# Recognition of an ArsR/SmtB transcription factor by a helical minibinder

An arginine stood out at the binding site, its charged side chain set between hydrophobic residues and an acidic rim. It belonged to the target, an ArsR/SmtB family transcription factor from Ensifer, against which a 69-residue minibinder was mutated round by round.

Target sequence: MIENEIFRALADPTRRAIFEKLADGSMNASALREGMDISQPAMSQHISVLRSAGLVKEQRQGRFVNYEVDPDGLAQVALWLAKYRAYWPARIEALKILLKDMDQ

Starting binder: EPPLSPEEVASMIATAMTSPDDDEAIEILRRAYEEVAKLPDSEEVSLLKFLARIFFKFFRRRRRRRRRQ

A model of the two together, with the target as the first chain:
């Protein structure tokens, strides 16, 4: 199931860090490794997991490969979270009312 | 008041993603992060903090684009 695959891909703190870097802009694997103490093969494996989950896609830039967040992957995360709508507490509803009053 | 449960925080994030108002979505996500920060560390709490941050960035960028247009 695709939502379980996405959740498993993002359960790893290193993969979350990679995804967050890509959320700021596309970059190649060497740039992703900057500031991260992981080997090139480990980075390649993490990227593969994120790509398999549909969270990251490959984009050719001339002769080099860049990676970027796949918007369809973000939509799948949103669909996964939508399962929790039935857990809508009164406290959240009160917040929405306050925000509407503040806008007026 | 007692902290919201992880399920309730997930519900806040999901609600922000369906909001037609970017300012509302951004504030809900800020509050979701504040609530999850009150919870003991766990893998679930770490994931929820991450999701709140990612969607917060998304909606701020979308608001910025819409205001330029």
């Amino acid at each position: 199931m695709i939502e379980n695959e996405i959740f498993r891909a993002l359960a790893d703190p290193t993969r979350r860090a990679i995804f967050e870097k890509l959320a700021d802009g596309s970059m190649n694997a060497s740039a992703l490794r900057e500031g991260m103490d992981i080997s090139q093969p480990a980075m390649s494996q993490h990227i593969s997991v994120l790509r398999s989950a549909g969270l990251v896609k490959e984009q050719r830039q001339g002769r080099f490969v860049n990676y970027e967040v796949d918007p369809d992957g973000l939509a799948q995360v949103a669909l996964w979270l939508a399962k929790y709508r039935a857990y809508w507490p009164a406290r959240i509803e009160a917040l929405k009312i306050l925000l509407k009053d503040m806008d007026q | 008041e007692p902290p919201l449960s992880p399920e309730e925080v997930a519900s806040m994030i999901a609600t922000a993603m369906t909001s037609p108002d970017d300012d509302e979505a951004i504030e809900i996500l800020r509050r979701a992060y504040e609530e999850v920060a009150k919870l003991p560390d766990s893998e679930e709490v770490s994931l929820l903090k991450f999701l709140a941050r990612i969607f917060f960035k998304f909606f701020r960028r979308r608001r910025r684009r819409r205001r330029r247009q």

All structures and outcomes here were computed rather than measured, and real binding may differ. Each variant was compared with the reference, the best design up to that round.

## The aromatic face and the arginine

In round 1, the Ser11→Met variant was set against the starting binder, and its predicted binding was indistinguishable. The serine, on the binder's first helix, had formed a hydrogen bond to the backbone of target Tyr84. Methionine instead lay against the target's Tyr84, Arg85, Trp88, Ile92 and Leu95. The wider contact may only have repaid the lost bond, and serine was retained.

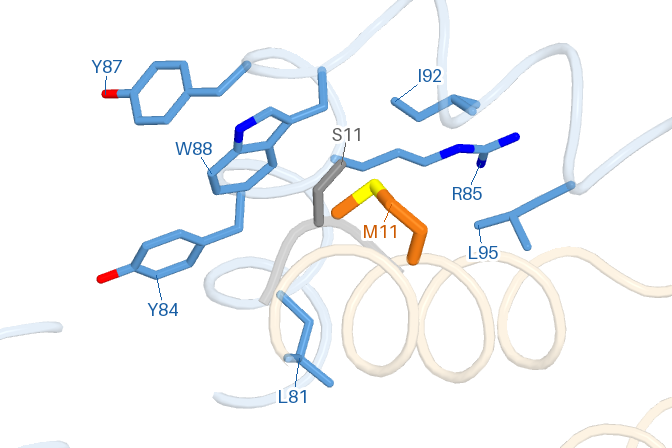
Ser11→Met is shown with the old side chain in gray, the new one in orange and target residues, including Tyr84, Arg85 and Trp88, in blue. Here and below, any dashes link polar atoms that lie close in one sampled model; some don't hold up in repeat predictions, and the text doesn't count them.

Round 2 modified the binder through Phe50→Ser, and its predicted affinity rose sharply. From the third helix, phenylalanine had rested on target Leu10, Arg16 and Phe19. Serine touched only Arg16 but formed a hydrogen bond with it, as binder Ser46 now did too. The arginine was probably better served by small hydroxyl groups than by a bulky ring. Elsewhere, binder Leu51 reached target Val77, while some polar links to target Ala23 and Asp24 lapsed. This variant became the reference.

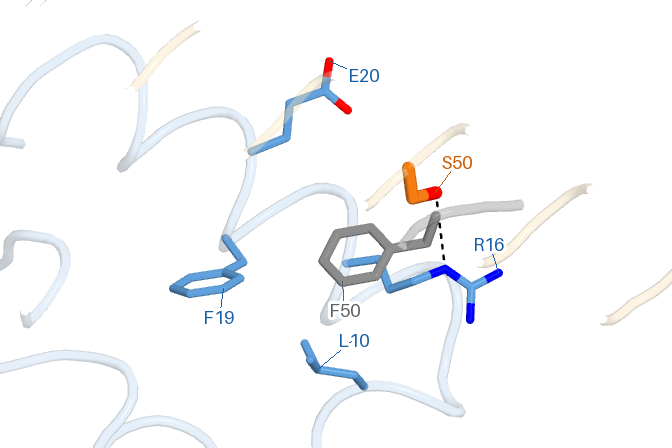
Phe50→Ser is shown with target Leu10, Arg16, Phe19 and Glu20.

Glu7→Tyr, in round 3, was expected to leave binding as it was. This first-helix glutamate had no persistent partner in the reference, whereas tyrosine met target Tyr84 and Trp88, and binder Ser11 came against target Arg85. The new aromatic contact brought no evident benefit, and the mutation was dropped.

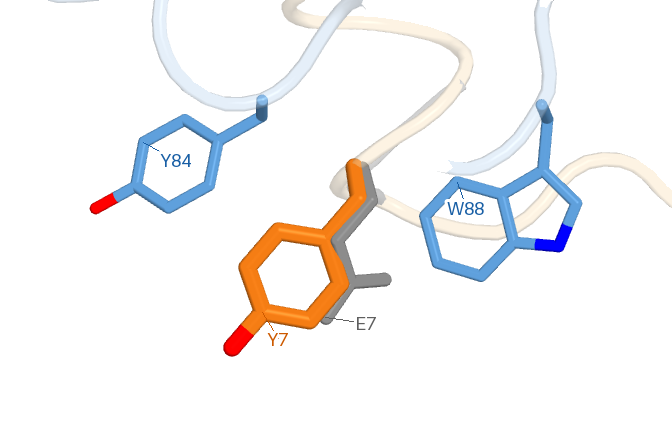
Glu7→Tyr is shown with target Tyr84 and Trp88, the old binder superimposed on the new pose.

## The hydrophobic floor

Round 4 compared a variant carrying Ala10→Gln and Phe58→Leu with the reference, and its predicted binding was far inferior. On the first helix, glutamine leaned on target Leu81, which alanine had only grazed. On the third, leucine kept the phenylalanine's contact with target Leu74 but exchanged Val69 for Ala23. Binder Arg60 also lost its salt bridge to target Asp24, which paired with binder Lys57 instead. Neither mutation could be blamed alone, and both were discarded.

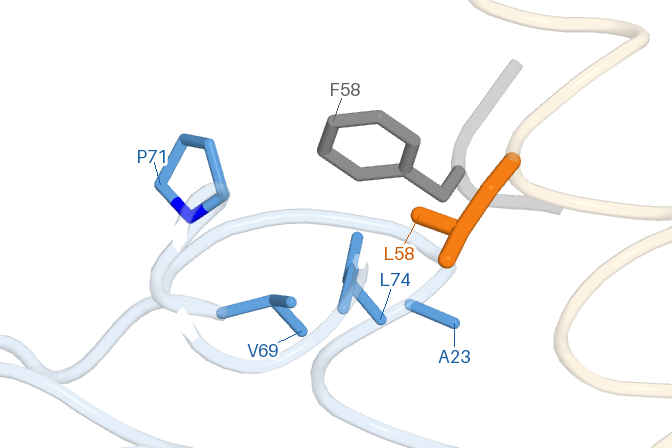
Phe58→Leu is shown with target Ala23, Val69, Pro71 and Leu74.

With Phe58→Trp in round 5, modelled affinity rose. Tryptophan preserved the contacts with target Val69 and Leu74 and extended to Pro71. Proline rings often sit well against aromatic faces, so the larger indole may have covered this patch more fully. The mutation was carried forward.

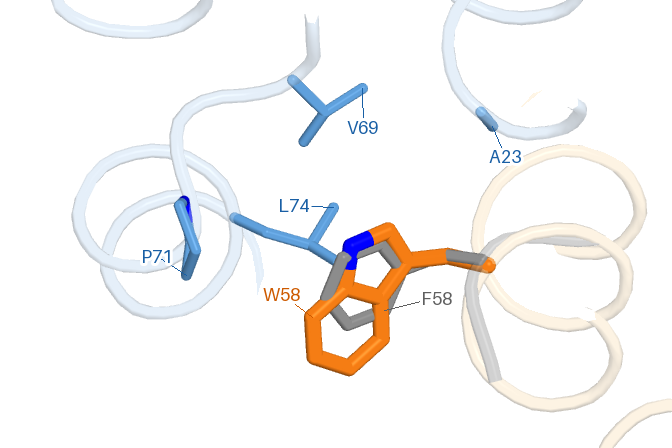
Phe58→Trp is shown beside target Ala23, Val69, Pro71 and Leu74.

Met17→Gly and Leu47→Phe, made together in round 6, were expected to improve binding. Glycine, on the first helix, gave up most of the methionine's contact with target Ala78. On the third helix, leucine had touched target Arg16 and Trp80, and phenylalanine added Phe7, Leu10 and Trp88. Binder Glu44 also gained a hydrogen bond to that Trp88. Better filling of an aromatic pocket was a plausible cause, although the mutations were not tested separately. Both entered the reference.

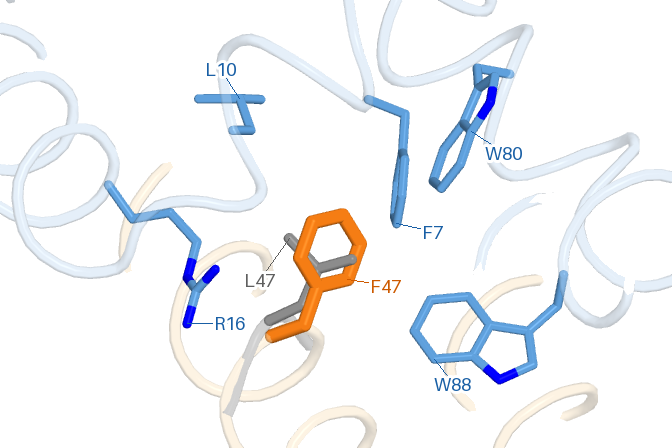
Leu47→Phe is shown among target Phe7, Leu10, Arg16, Trp80 and Trp88.

The Ile54→Thr variant of round 7 could not be told from the reference in predicted binding. Both side chains, similarly branched, lay against target Phe19 and Glu20 from the third helix. Binder Trp58 gained contact with target Ala23, while hydrogen bonds from binder Glu44 to target Trp88 and from binder Ser50 to target Arg16 disappeared. Neither bond therefore seemed indispensable. Isoleucine stayed.

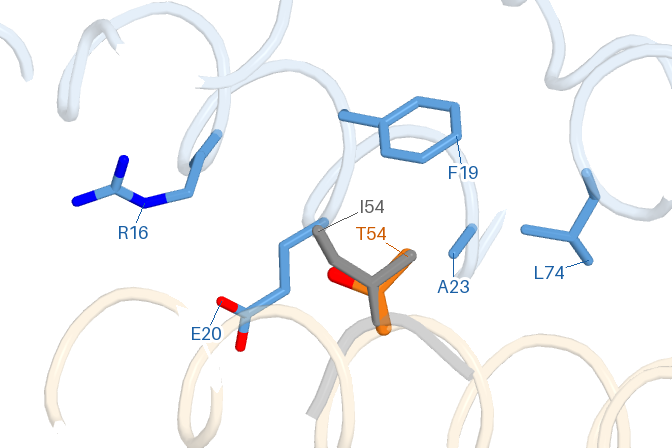
Ile54→Thr is shown with target Arg16, Phe19, Glu20, Ala23 and Leu74.

Round 8 altered the third helix through Phe55→Leu, and computed affinity fell steeply. The ring had spanned target Leu74, Val77 and Ala78, but leucine reached only Leu74. The binder shifted on the target, losing the salt bridge from its Glu7 to target Arg85 and the hydrogen bond from its Glu44 to target Tyr84. Phenylalanine, which apparently helped seat the whole binder, was kept.

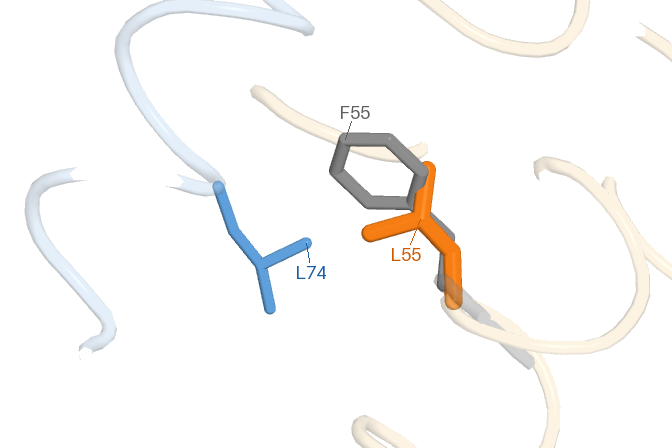
Phe55→Leu is shown with target Leu74, the old binder superimposed on the new pose.

In round 9, Phe47→Tyr was predicted to leave binding unchanged. Tyrosine retained the ring's contacts, touched target Ala11 and formed a hydrogen bond to the backbone of target Phe7. The cost of stripping water from the hydroxyl may have cancelled that gain. The reference kept phenylalanine.

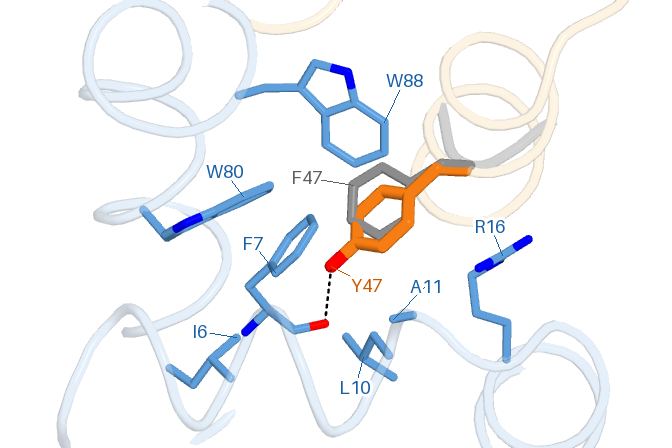
Phe47→Tyr is shown among target residues including Phe7, Leu10, Ala11, Trp80 and Trp88.

## The acidic rim and neighbouring patches

When the Arg61→Glu variant was set against the reference in round 10, its modelled binding was much the same. Arginine, far along the third helix, had lain against target Asp24 and Gly25, and glutamate touched only Asp24. Tolerance of a reversed charge beside an aspartate suggested that this position contributed little electrostatic attraction. The mutation was not adopted.

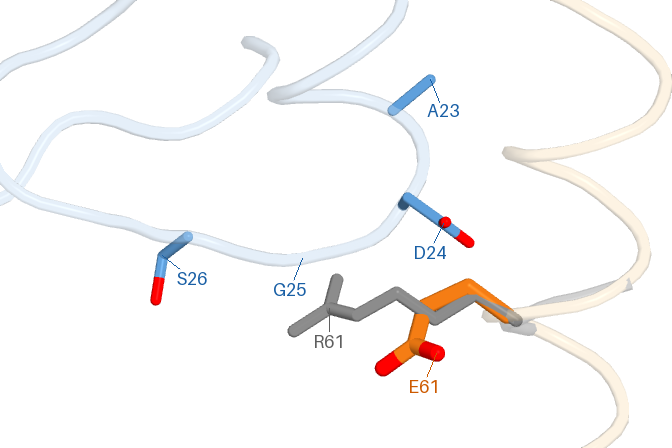
Arg61→Glu is shown with target Ala23, Asp24, Gly25 and Ser26.

Round 11 restored an original residue through Trp58→Phe, and predicted affinity held steady. This time phenylalanine reached target Pro71 as well as Val69 and Leu74, just as tryptophan did. Binder Glu44 traded its hydrogen bond to target Trp88 for a salt bridge to target Arg91. Tryptophan remained, though its earlier advantage appeared to depend on the rest of the binder.

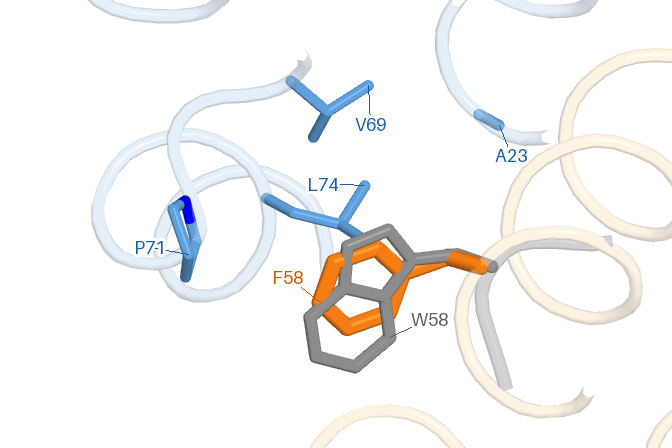
Trp58→Phe is shown beside target Ala23, Val69, Pro71 and Leu74.

Lys57→Asn, in round 12, was expected to weaken binding. The third-helix lysine had stretched along target Glu20, Ala23 and Asp24, forming a salt bridge with Glu20. Asparagine still touched Ala23 and Asp24 but offered Glu20 only a hydrogen bond to its backbone, probably a poor substitute for charge pairing. Links to target Tyr84 and Arg85 were also lost. Lysine was retained.

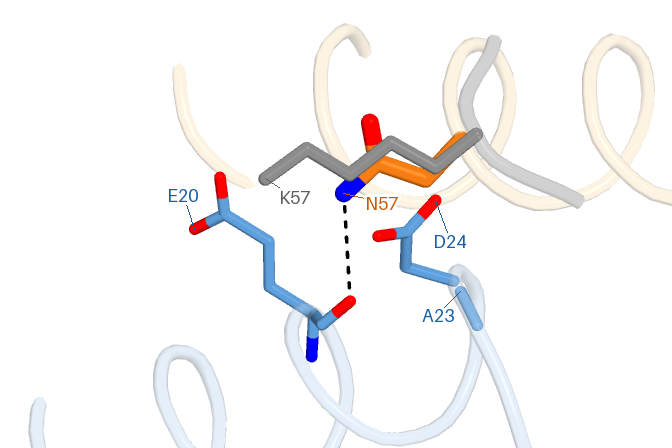
Lys57→Asn is shown with target Glu20, Ala23 and Asp24.

Round 13 weighed the Arg61→Ile variant against the reference and found its predicted binding far inferior. Like glutamate earlier, isoleucine kept target Asp24 and lost Gly25, so neither that loss nor the missing positive charge explained the result. Here, however, Asp24 switched its salt bridge from binder Arg60 to binder Lys57, as in round 4. A branched hydrophobic residue may have disturbed this polar rim, and it was not kept.

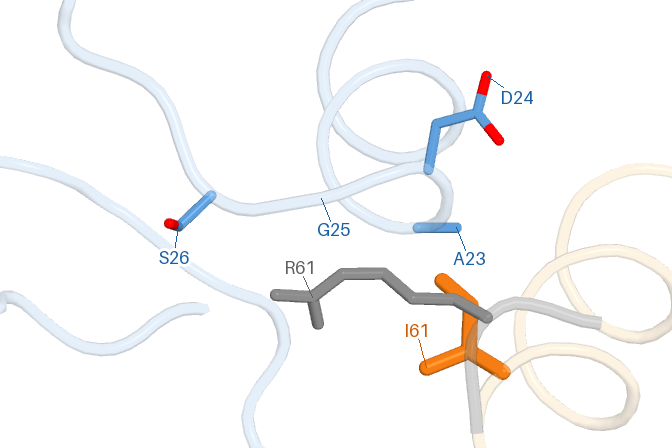
Arg61→Ile is shown with target Ala23, Asp24, Gly25 and Ser26.

With Leu51→Phe in round 14, computed affinity fell. Leucine had sat on target Val77 and Leu81 from the third helix, and phenylalanine kept both while adding Leu10. The contacts alone did not explain the decline, although the ring may have crowded the site. Leucine stayed.

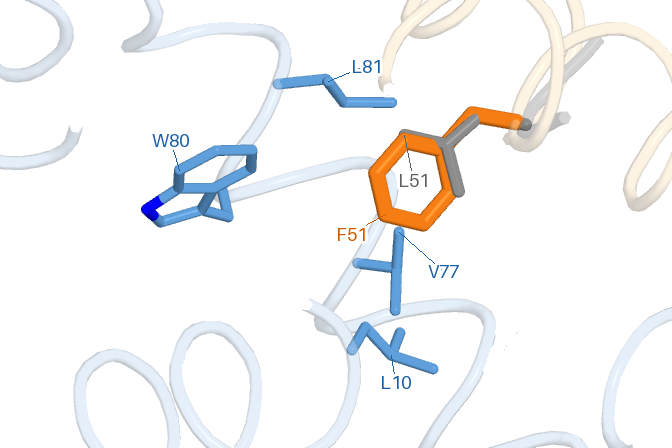
Leu51→Phe is shown among target Leu10, Val77, Trp80 and Leu81.

In round 15, Lys57→Gln was expected to weaken binding greatly. Glutamine remained against target Ala23 and Asp24 but lost Glu20 altogether, and links to target Tyr84, Arg85 and Trp88 lapsed as well. Both neutral amides had now fared worse than lysine, which pointed to the value of its charge. The reference was unchanged.

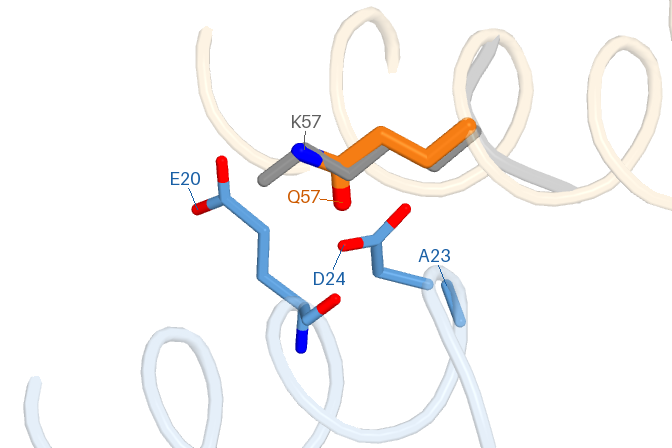
Lys57→Gln is shown with target Glu20, Ala23 and Asp24, the old binder superimposed on the new pose.

## The flanking charges and the first helix

The round 16 variant, bearing Glu7→Lys and Arg53→His, was inferior to the reference in predicted binding. Binder Glu7 had by now paired with target Arg85, whereas lysine lay against target Tyr84 and Tyr87. On the third helix, histidine replaced the arginine's salt bridge to target Glu20 with a hydrogen bond. The binder moved, and its Glu44 lost hydrogen bonds to target Tyr84 and Trp88. Either broken ion pair could have contributed, and neither mutation was adopted.

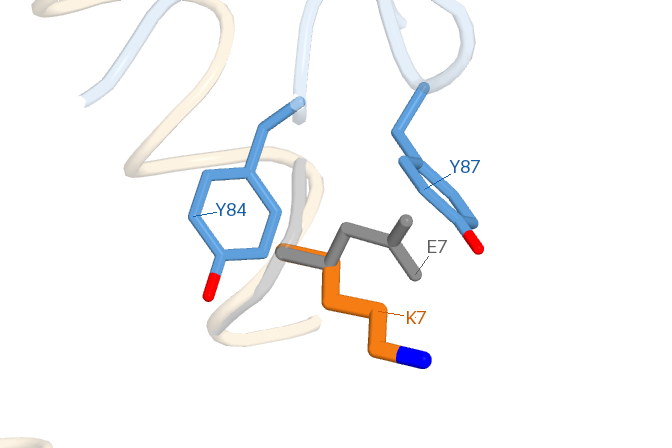
Glu7→Lys is shown with target Tyr84 and Tyr87, the old binder superimposed on the new pose.

Round 17 modified the first helix through Ile13→Phe, and modelled affinity dropped sharply. Both residues touched target Leu81, but with phenylalanine present, binder Ala14 lost that same leucine and binder Glu7 parted from target Arg85. The larger ring may have propped the helix away from the target. Isoleucine was retained.

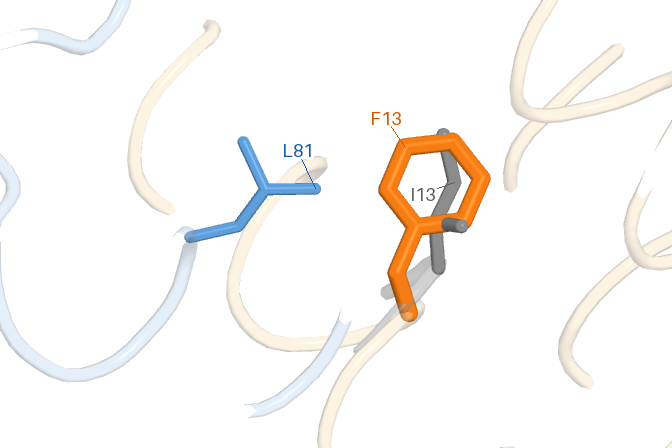
Ile13→Phe is shown against target Leu81.

## The interface as a whole

The best design was the reference established in round 6, which carried Met17→Gly, Leu47→Phe, Phe50→Ser and Phe58→Trp. Its predicted binding was far better than that of the starting binder, and its interface was modelled with confidence.

Final binder: EPPLSPEEVASMIATAGTSPDDDEAIEILRRAYEEVAKLPDSEEVSFLKSLARIFFKWFRRRRRRRRRQ

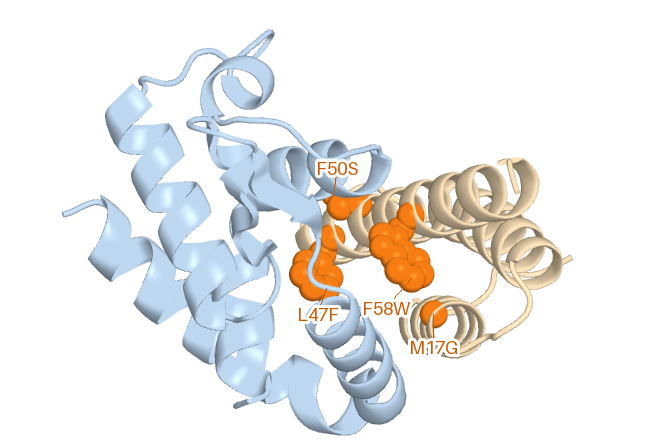
The final complex is shown with the target in pale blue, the binder in pale orange and the side chains that differ from the start as orange spheres.

The predictions favored an interface carried mainly by the binder's third helix. Target Arg16 was better matched by a small polar residue at binder position 50 than by a ring. Aromatic side chains suited binder position 47 (Phe or Tyr) by target Trp80 and Trp88, position 55 (Phe) over target Leu74 and Val77, and position 58 (Trp or Phe) by target Pro71. Around target Leu81, the aliphatic Ile13 and Leu51 of the binder were preferred.

At the edges, the favored designs paired binder Arg53, Lys57 and Arg60 with target Glu20 and Asp24, and binder Glu7 with target Arg85, with the clearest evidence at Lys57. Binder position 54 tolerated Ile or Thr, and position 61 either charge. The predictions argued against phenylalanine at binder positions 13, 50 and 51, leucine at 55, neutral amides at 57 and isoleucine at 61.